Our target is bacterial ribosome-recycling factor, with this sequence: MIDDILKDTENRMQKSVDTIHQELAAIRTGRANPAILDSIKVEYYGSLIPLKQIANVATPDPRLLVVQVFDKSAVPAVDKAIKAADLGINPQADGNLVRLPIPPLTEERRRELVKYAHKIAEDGKIAVRNVRRDANDMLKELEKEHEISEDQSHDGMESVQKLTDKFIQEIDELFKKKEQEIMDE

We begin from this 70-residue minibinder: SMTNEERASLMVRAFAAVKSFFANMEDPRKSREALREIEELAKLMTPEELENLREAFETEKEKYLERLRQ

Computed backbone of the complex, before any changes:
Amino acid sequence: MIDDILKDTENRMQKSVDTIHQELAAIRTGRANPAILDSIKVEYYGSLIPLKQIANVATPDPRLLVVQVFDKSAVPAVDKAIKAADLGINPQADGNLVRLPIPPLTEERRRELVKYAHKIAEDGKIAVRNVRRDANDMLKELEKEHEISEDQSHDGMESVQKLTDKFIQEIDELFKKKEQEIMDE
Amino acid sequence: SMTNEERASLMVRAFAAVKSFFANMEDPRKSREALREIEELAKLMTPEELENLREAFETEKEKYLERLRQ
């Protein structure tokens, strides 16, 4: 009974933390990441195909993506598709390679991204605290119905608080790790 | 005769098979399967497409050899 509430609480809090982790990971830090090209489609033989089906993407440098096109005749189409994607990157074609220099983040932009990451983390803490509230309400209802004792209710709430503290700390650690990634760019 | 979409699919499949061949050099079954697929797809290619395939193969070969030096 109480164990089921605690298991559900932990699962819901973990899901909230996983969501925050995913949202923080989506923040672009100015590092070369092949994933930014995942949505690009290139005209090949008159058909639109994903860029990565006709090219390899490498990151030989933290600020450089290199697109190695398998078919040299497709290089102009790759260049055009990357320009059309409006990534803020100016492609530089050279033979079967298309070089994508990634501009560094300005200090102002870094501070903006840190503020955004902080908001994501704080919203996640609010979500974790809402799960705590729901769990405590369930324990209070069980006590009111005499399904558990007052002592059992208080012990359950203490366990819920320990879970809350654990997951709040995990969110803080995720934020600090992301902050360091942004500032070290 | 083949449509443009079919030709695009042919070349995309061939490039994928070239990558698979060099990615699986340590697995004789997978590398032989990839090579057979390259050979079968090549039968359907124009001379220009065969040249593109040859260039892609040499490029992936050089990348493979470079990895071995490390």
């Amino acid at each position: 009974m109480i164990d089921d509430i605690l298991k559900d609480t932990e699962n819901r809090m973990q899901k909230s933390v996983d969501t925050i982790h995913q949202e923080l990971a989506a923040i672009r830090t100015g590092r070369a990441n092949p994933a930014i090209l995942d949505s690009i489609k290139v005209e090949y033989y008159g058909s639109l195909i994903p860029l990565k089906q006709i090219a390899n993407v490498a990151t030989p440098d933290p600020r450089l993506l290199v697109v190695q096109v398998f078919d040299k005749s497709a290089v102009p189409a790759v260049d055009k598709a990357i320009k059309a994607a409006d990534l803020g990157i100016n492609p530089q074609a050279d033979g079967n390679l298309v070089r994508l220099p990634i501009p560094p983040l300005t200090e102002e932009r870094r501070r903006e991204l840190v503020k955004y990451a902080h908001k994501i983390a704080e919203d996640g803490k609010i979500a974790v605290r809402n799960v705590r509230r729901d769990a405590n309400d369930m324990l209070k209802e069980l006590e009111k119905e005499h399904e558990i004792s007052e002592d059992q209710s208080h012990d359950g709430m203490e366990s819920v608080q320990k879970l809350t503290d654990k997951f709040i700390q995990e969110i803080d650690e995720l934020f600090k790790k992301k902050e360091q990634e942004i500032m070290d760019e | 005769s083949m449509t443009n979409e079919e030709r695009a699919s042919l070349m995309v499949r061939a490039f994928a098979a070239v990558k698979s061949f060099f990615a699986n050099m340590e697995d004789p079954r997978k590398s032989r399967e990839a090579l057979r697929e390259i050979e079968e797809l090549a039968k359907l290619m124009t001379p220009e497409e065969l040249e593109n395939l040859r260039e892609a193969f040499e490029t992936e070969k050089e990348k493979y050899l470079e990895r071995l030096r490390q």

The site centres on three aromatic residues of the target, Tyr44, Tyr45 and Phe70, with polar Asn56, Gln68, Asp71 and Ser73 nearby. The binder's first helix lies against the tyrosines and reaches Phe70, while its third helix also meets Phe70 and supplies the hydrogen bonds. Every structure and every effect on binding you will meet here comes from computation, not from an experiment. Each mutant is made from, and compared with, the best design so far, which I call the working design.

Let's start in the first helix, with binder Ala8 to Trp. Under this mutation, the interface is predicted to weaken. Alanine sits against target Tyr44 and Tyr45, whereas the tryptophan mutant cannot be placed with confidence. A space that suits a methyl group probably has no room for a double ring.

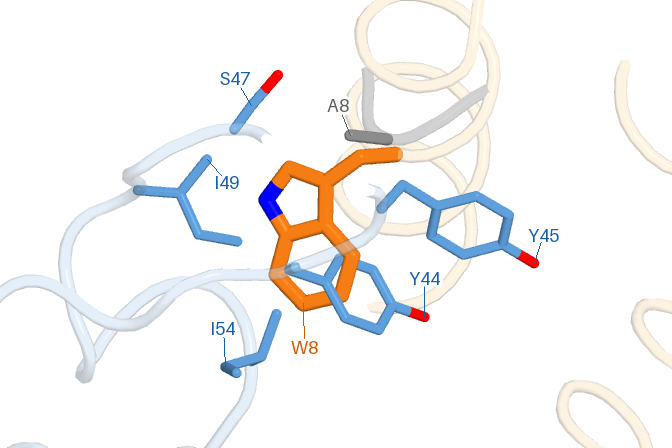
Ala8 to Trp, laid onto the earlier design's pose near target Tyr44 and Tyr45, with the old side chain gray, the new one orange and target residues blue. Dashes in these pictures mark polar contacts in a single prediction; the description keeps to bonds found in a majority of the models.

With Asn52 to His, in the binder's third helix, the modelled complex seems more loosely bound. Asparagine touches target Asp71 and hydrogen bonds to it. Histidine can donate such a bond in principle, but no reliable arrangement emerges, so its ring may be too bulky here.

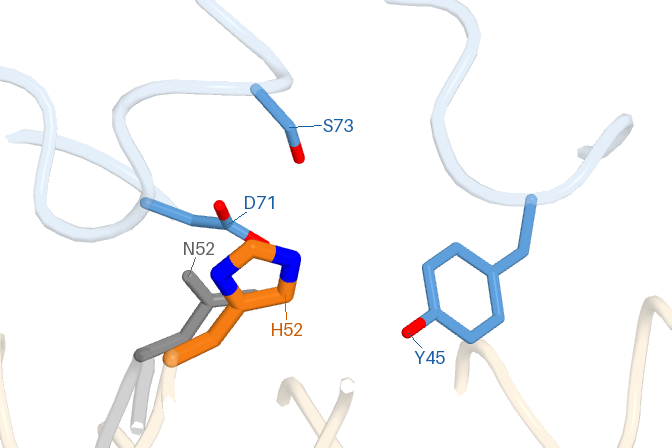
Asn52 to His, with target Tyr45, Asp71 and Ser73.

Now consider binder Glu49 to Phe: predicted binding worsens. This third-helix glutamate rests against target Tyr45 and forms a hydrogen bond with it. You might hope for two stacked rings, but the mutant's placement is uncertain. Phenylalanine's side chain cannot replace that hydrogen bond, which is a plausible cost.

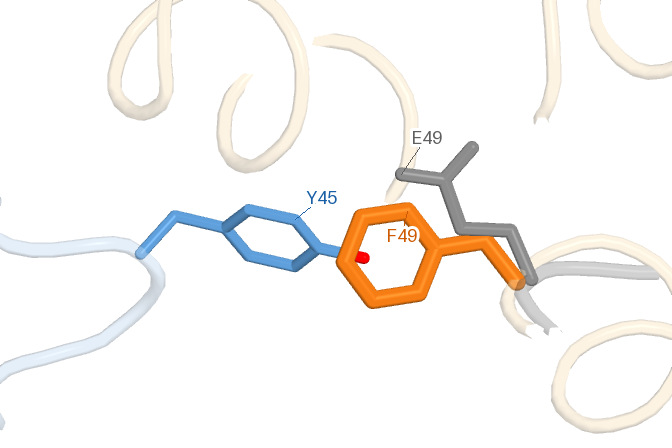
Glu49 to Phe, overlaid on the earlier pose beside target Tyr45.

Given Asn52 to Tyr, the binder is expected to fall short of the working design. We give up the asparagine that bonds to target Asp71, and get no dependable picture of the tyrosine. Like histidine, it is larger than the original, which again suggests limited room.

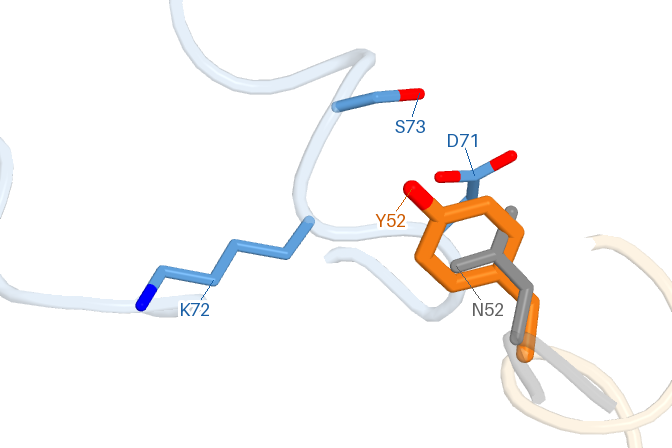
Asn52 to Tyr, with target Asp71, Lys72 and Ser73.

Under binder Ala56 to Pro, the computed interface becomes weaker. The alanine lies against target Phe70, and where the proline would sit is unclear. Proline lacks the backbone hydrogen that a helix uses for its own bonding, so it may distort the third helix just where it meets that ring.

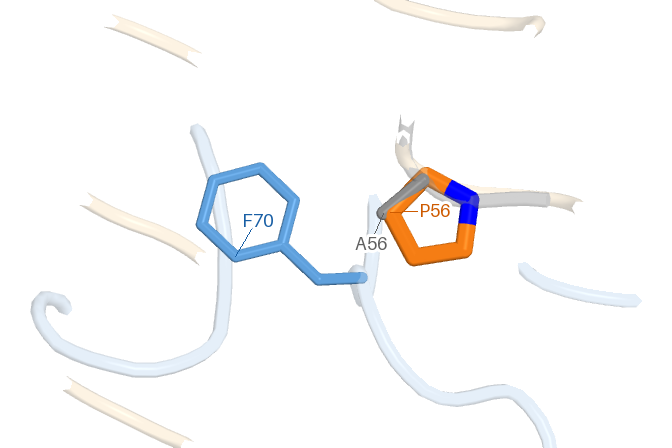
Ala56 to Pro, beside target Phe70.

One turn along, with binder Glu60 to Lys, the complex looks looser in the prediction. Glutamate hydrogen bonds to target Asn56 and touches Phe70. Lysine reverses the charge and replaces a hydrogen bond acceptor with a donor. Either could matter, but the mutant's geometry is too uncertain to tell.

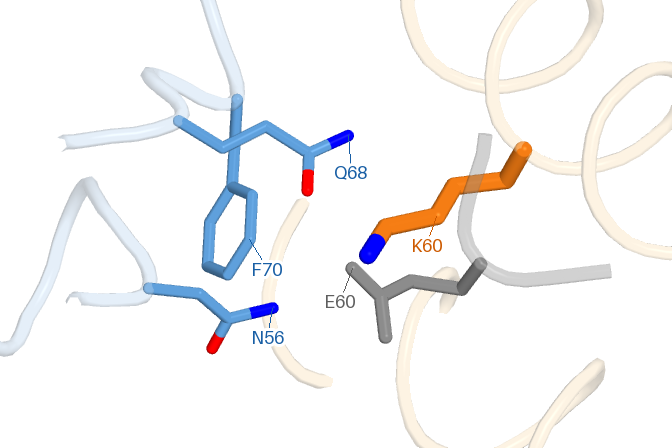
Glu60 to Lys, with target Asn56, Gln68 and Phe70.

Take two binder mutations together, Ala8 to Trp and Lys63 to Ser: computed binding worsens. The alanine against the target's tyrosines becomes bulky, and the third-helix lysine that bonds to target Gln68 becomes short. Neither replacement is reliably located. Since the tryptophan is unfavorable by itself, we cannot assign a cost to the serine.

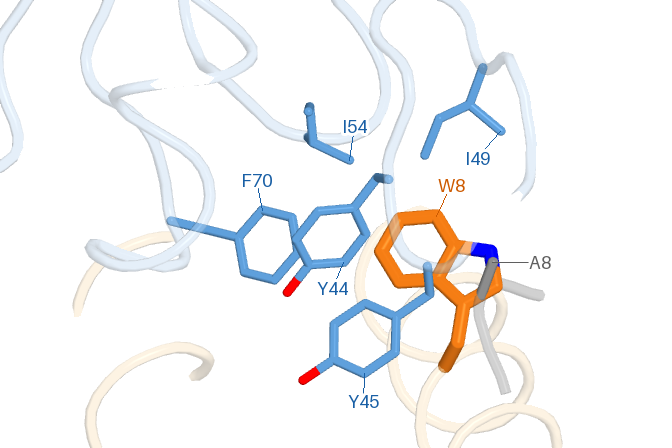
Ala8 to Trp in the double mutant, with target Tyr44, Tyr45 and Phe70.

Given binder Met11 to Leu, we expect the mutant to bind less well than the working design. Methionine reaches from the first helix to target Tyr44 and Tyr45. Leucine is also hydrophobic and similar in size, yet yields no convincing fit. That suggests shape matters, since leucine branches where methionine is slender.

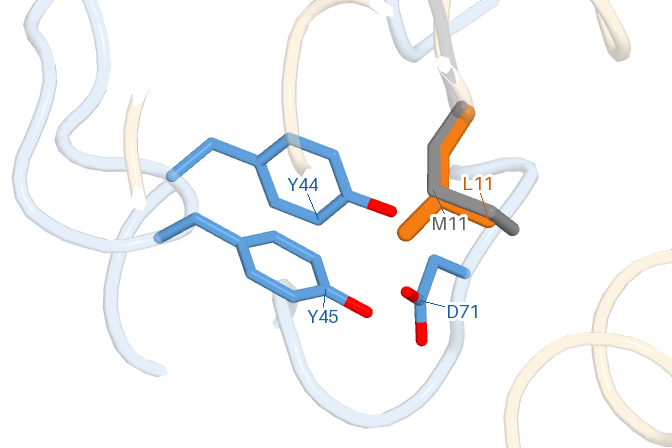
Met11 to Leu, superimposed on the earlier pose with target Tyr44, Tyr45 and Asp71.

Under Met11 to Phe, the binder's interface is predicted to be weaker. An aromatic ring seems a natural partner for the two target tyrosines that methionine touches, but no trustworthy contacts appear. Perhaps a rigid ring cannot follow their surfaces as a flexible chain can.

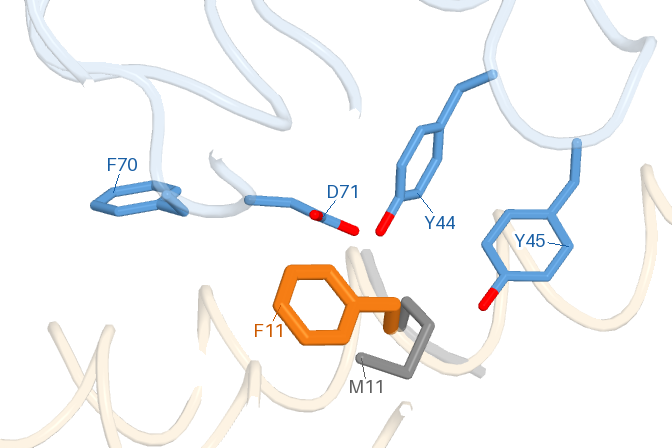
Met11 to Phe, laid onto the earlier pose with target Tyr44, Tyr45 and Phe70.

With binder Arg7 to Asp and Met11 to Leu, the modelled complex seems less tightly held. Both original first-helix residues lean on target Tyr45, and the positions of their replacements are unresolved. Aspartate gives up arginine's reach and reverses its charge, but leucine alone is already unfavorable, so aspartate's share is unknown.

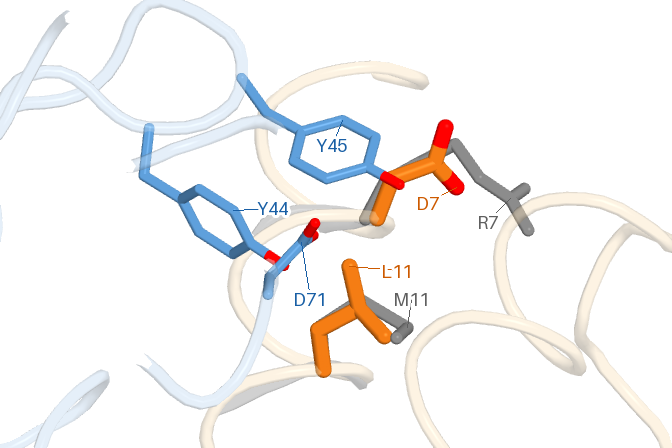
Arg7 to Asp and Met11 to Leu, overlaid on the earlier pose with target Tyr44, Tyr45 and Asp71.

Here is one mutation in each contacting helix, Lys19 to Asn and Glu49 to Asp: predicted binding declines. The binder's lysine touches target Phe70, and its glutamate bonds to target Tyr45. Both replacements are shorter and may fail to reach, although we have no firm structure and cannot separate their effects.

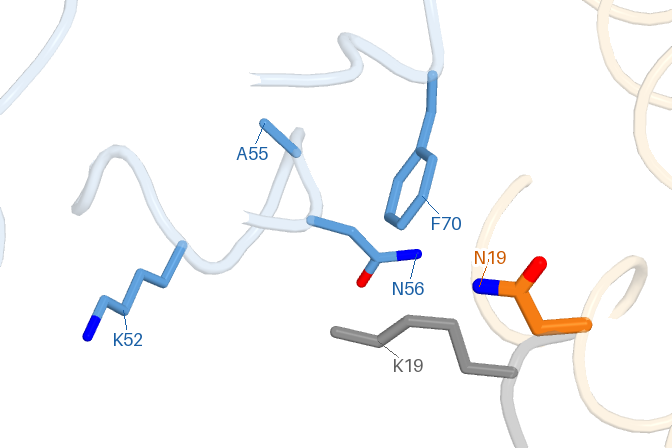
Lys19 to Asn, with target Lys52, Ala55, Asn56 and Phe70.

Given binder Met11 to Ile, the mutant is expected to trail the working design. Methionine's contacts with the target's tyrosines give way to an ill-defined arrangement. Leucine, phenylalanine and isoleucine all fare worse, so I infer that this position benefits from a flexible, unbranched chain, beyond simple hydrophobicity.

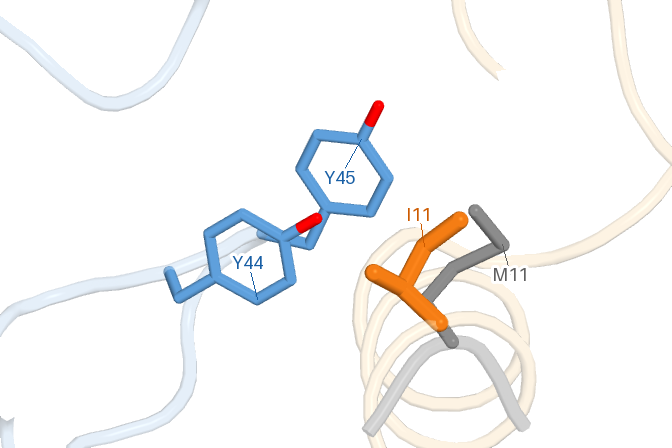
Met11 to Ile, with target Tyr44 and Tyr45.

Under binder Lys19 to Arg and Asn52 to Ala, the interface is predicted to strengthen. Arginine keeps lysine's contact with target Phe70 and adds hydrogen bonds to target Asn56 and the backbone of target Lys52 and Ala55. Its broad guanidinium group is well suited to engaging several acceptors at once. Alanine gives up the hydrogen bond to target Asp71 but still touches that residue.

The neighbours adjust too. Binder Val12 gains contact with target Ile49, and binder Phe15 leaves target Asp71 while gaining Tyr44 and Ile54, more suitable company for a nonpolar ring. Neither mutation is tested alone, so the credit belongs to the pair, and both enter the working design.

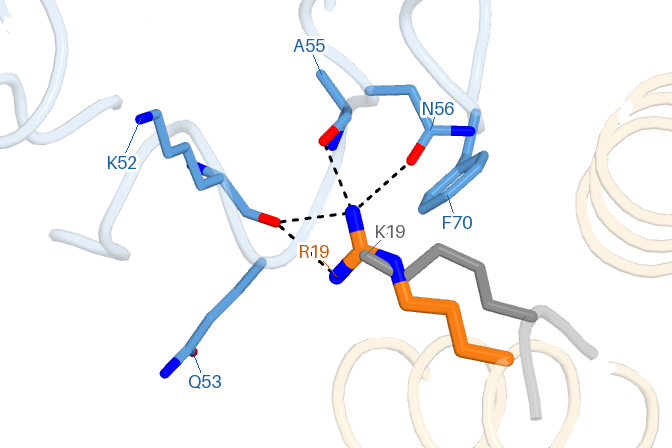
Lys19 to Arg, with target Lys52, Ala55, Asn56 and Phe70.

With binder Asn4 to Asp, the computed complex seems more tightly bound. Both side chains touch target Tyr45, and the added contact is elsewhere, between binder Thr59 and target Asn56. The local contacts therefore do not explain the gain. A negative charge near the start of a helix often stabilizes it, which may apply here. We carry Asp4 forward.

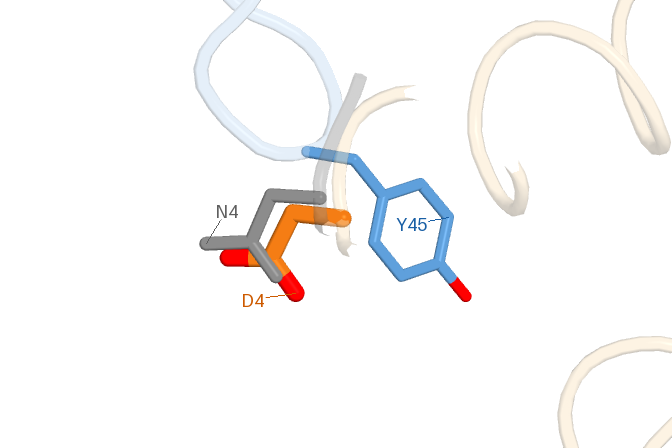
Asn4 to Asp, beside target Tyr45.

Turn to binder Phe15 to His: predicted binding worsens greatly. In the working design, this first-helix phenylalanine nestles among target Tyr44, Ile54 and Phe70. With histidine, no credible bound arrangement is found. A smaller, more polar ring probably fills this hydrophobic patch poorly and costs more to remove from water.

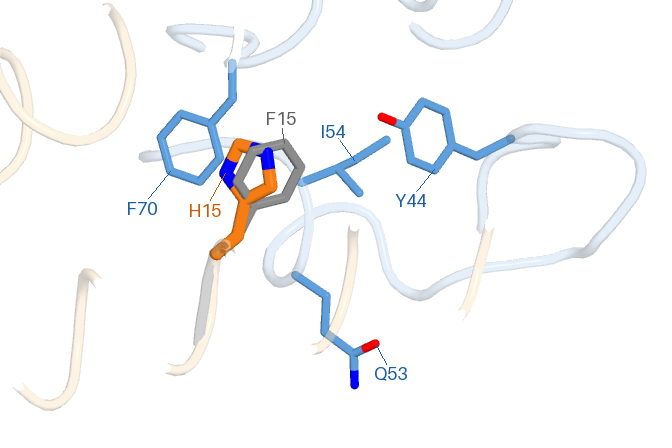
Phe15 to His, superimposed on the earlier pose with target Tyr44, Ile54 and Phe70.

Given binder Arg7 to Tyr, the mutant is expected to fall far short of the working design. Arginine lies along target Tyr45, while the new tyrosine cannot be positioned with any assurance. Arginine offers a flexible stem and a positive charge that can attract an aromatic face, and losing either might explain the drop.

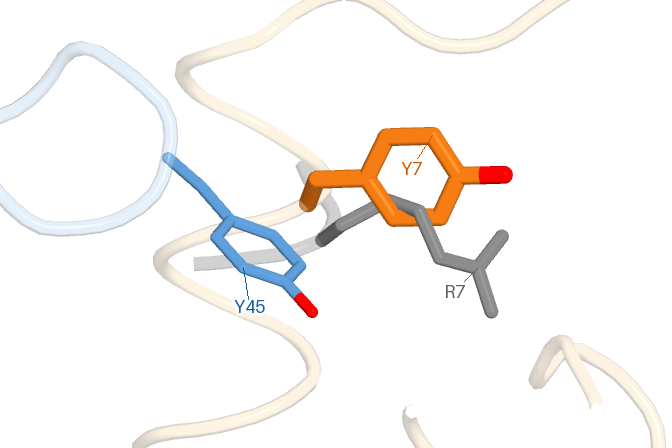
Arg7 to Tyr, beside target Tyr45.

Under binder Glu48 to His, the modelled interface becomes stronger. This third-helix glutamate puts a negative charge close to negative target Asp71. Histidine instead rests against Asp71 and hydrogen bonds to both it and target Ser73. The likely benefit is twofold, with a repulsion removed and polar partners gained. His48 joins the working design.

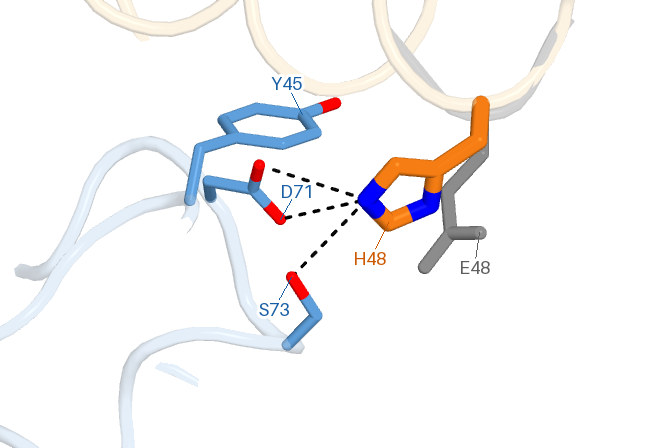
Glu48 to His, with target Tyr45, Asp71 and Ser73.

With binder Arg7 to Ile, the predicted complex seems more loosely bound. Isoleucine still touches target Tyr45, but binder Ala8 loses contact with that ring, binder Glu49 loses its hydrogen bond to it, and binder His48 no longer nestles against target Asp71. The short, branched side chain may seat the binder differently, with effects spreading to the other helix. We keep the arginine.

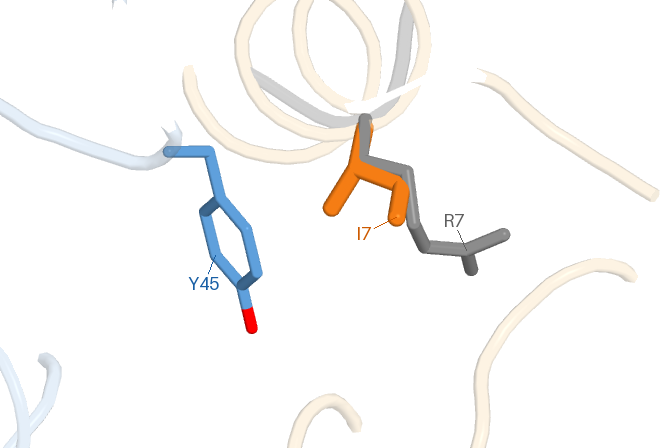
Arg7 to Ile, beside target Tyr45.

The best design overall therefore carries Asn4 to Asp, Lys19 to Arg, Glu48 to His and Asn52 to Ala. Its interface is modelled with confidence, and it is predicted to bind far better than the starting design.

Here is its sequence: SMTDEERASLMVRAFAAVRSFFANMEDPRKSREALREIEELAKLMTPHELEALREAFETEKEKYLERLRQ

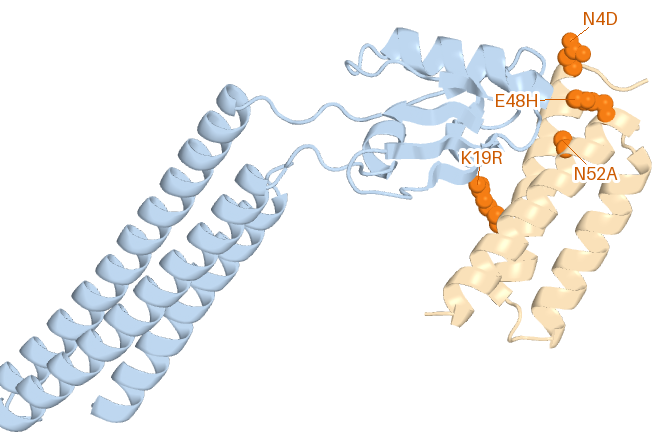
The whole final complex, with the target pale blue, the binder pale orange and the side chains that differ from the start as orange spheres.

So what does this target want from a binder? Around its two tyrosines, the predictions favor a close fit. Binder Asp4, long Arg7 and small Ala8 meet target Tyr45, binder Glu49 hydrogen bonds to it, and flexible binder Met11 lies against target Tyr44. Next door they favor nonpolar side chains, with binder Val12 against target Ile49, binder Phe15 against target Ile54 and Phe70, and binder Ala56 also on Phe70.

At the polar edges, they favor hydrogen bond donors: arginine at binder position 19 for the target's backbone, paired with a small alanine at 52, and histidine at 48 for target Asp71 and Ser73. In the final model, binder Glu55 and Lys63 also bond to target Asn96 and Asn56, respectively.

As for what to avoid in the binder, the predictions argue against rings at 8, 49 and 52, branched or aromatic replacements for Met11, proline at 56, lysine at 60, and a negative charge at 48, facing target Asp71. Above all, they favor keeping Phe15 and Arg7, where histidine and tyrosine, respectively, bring large predicted losses.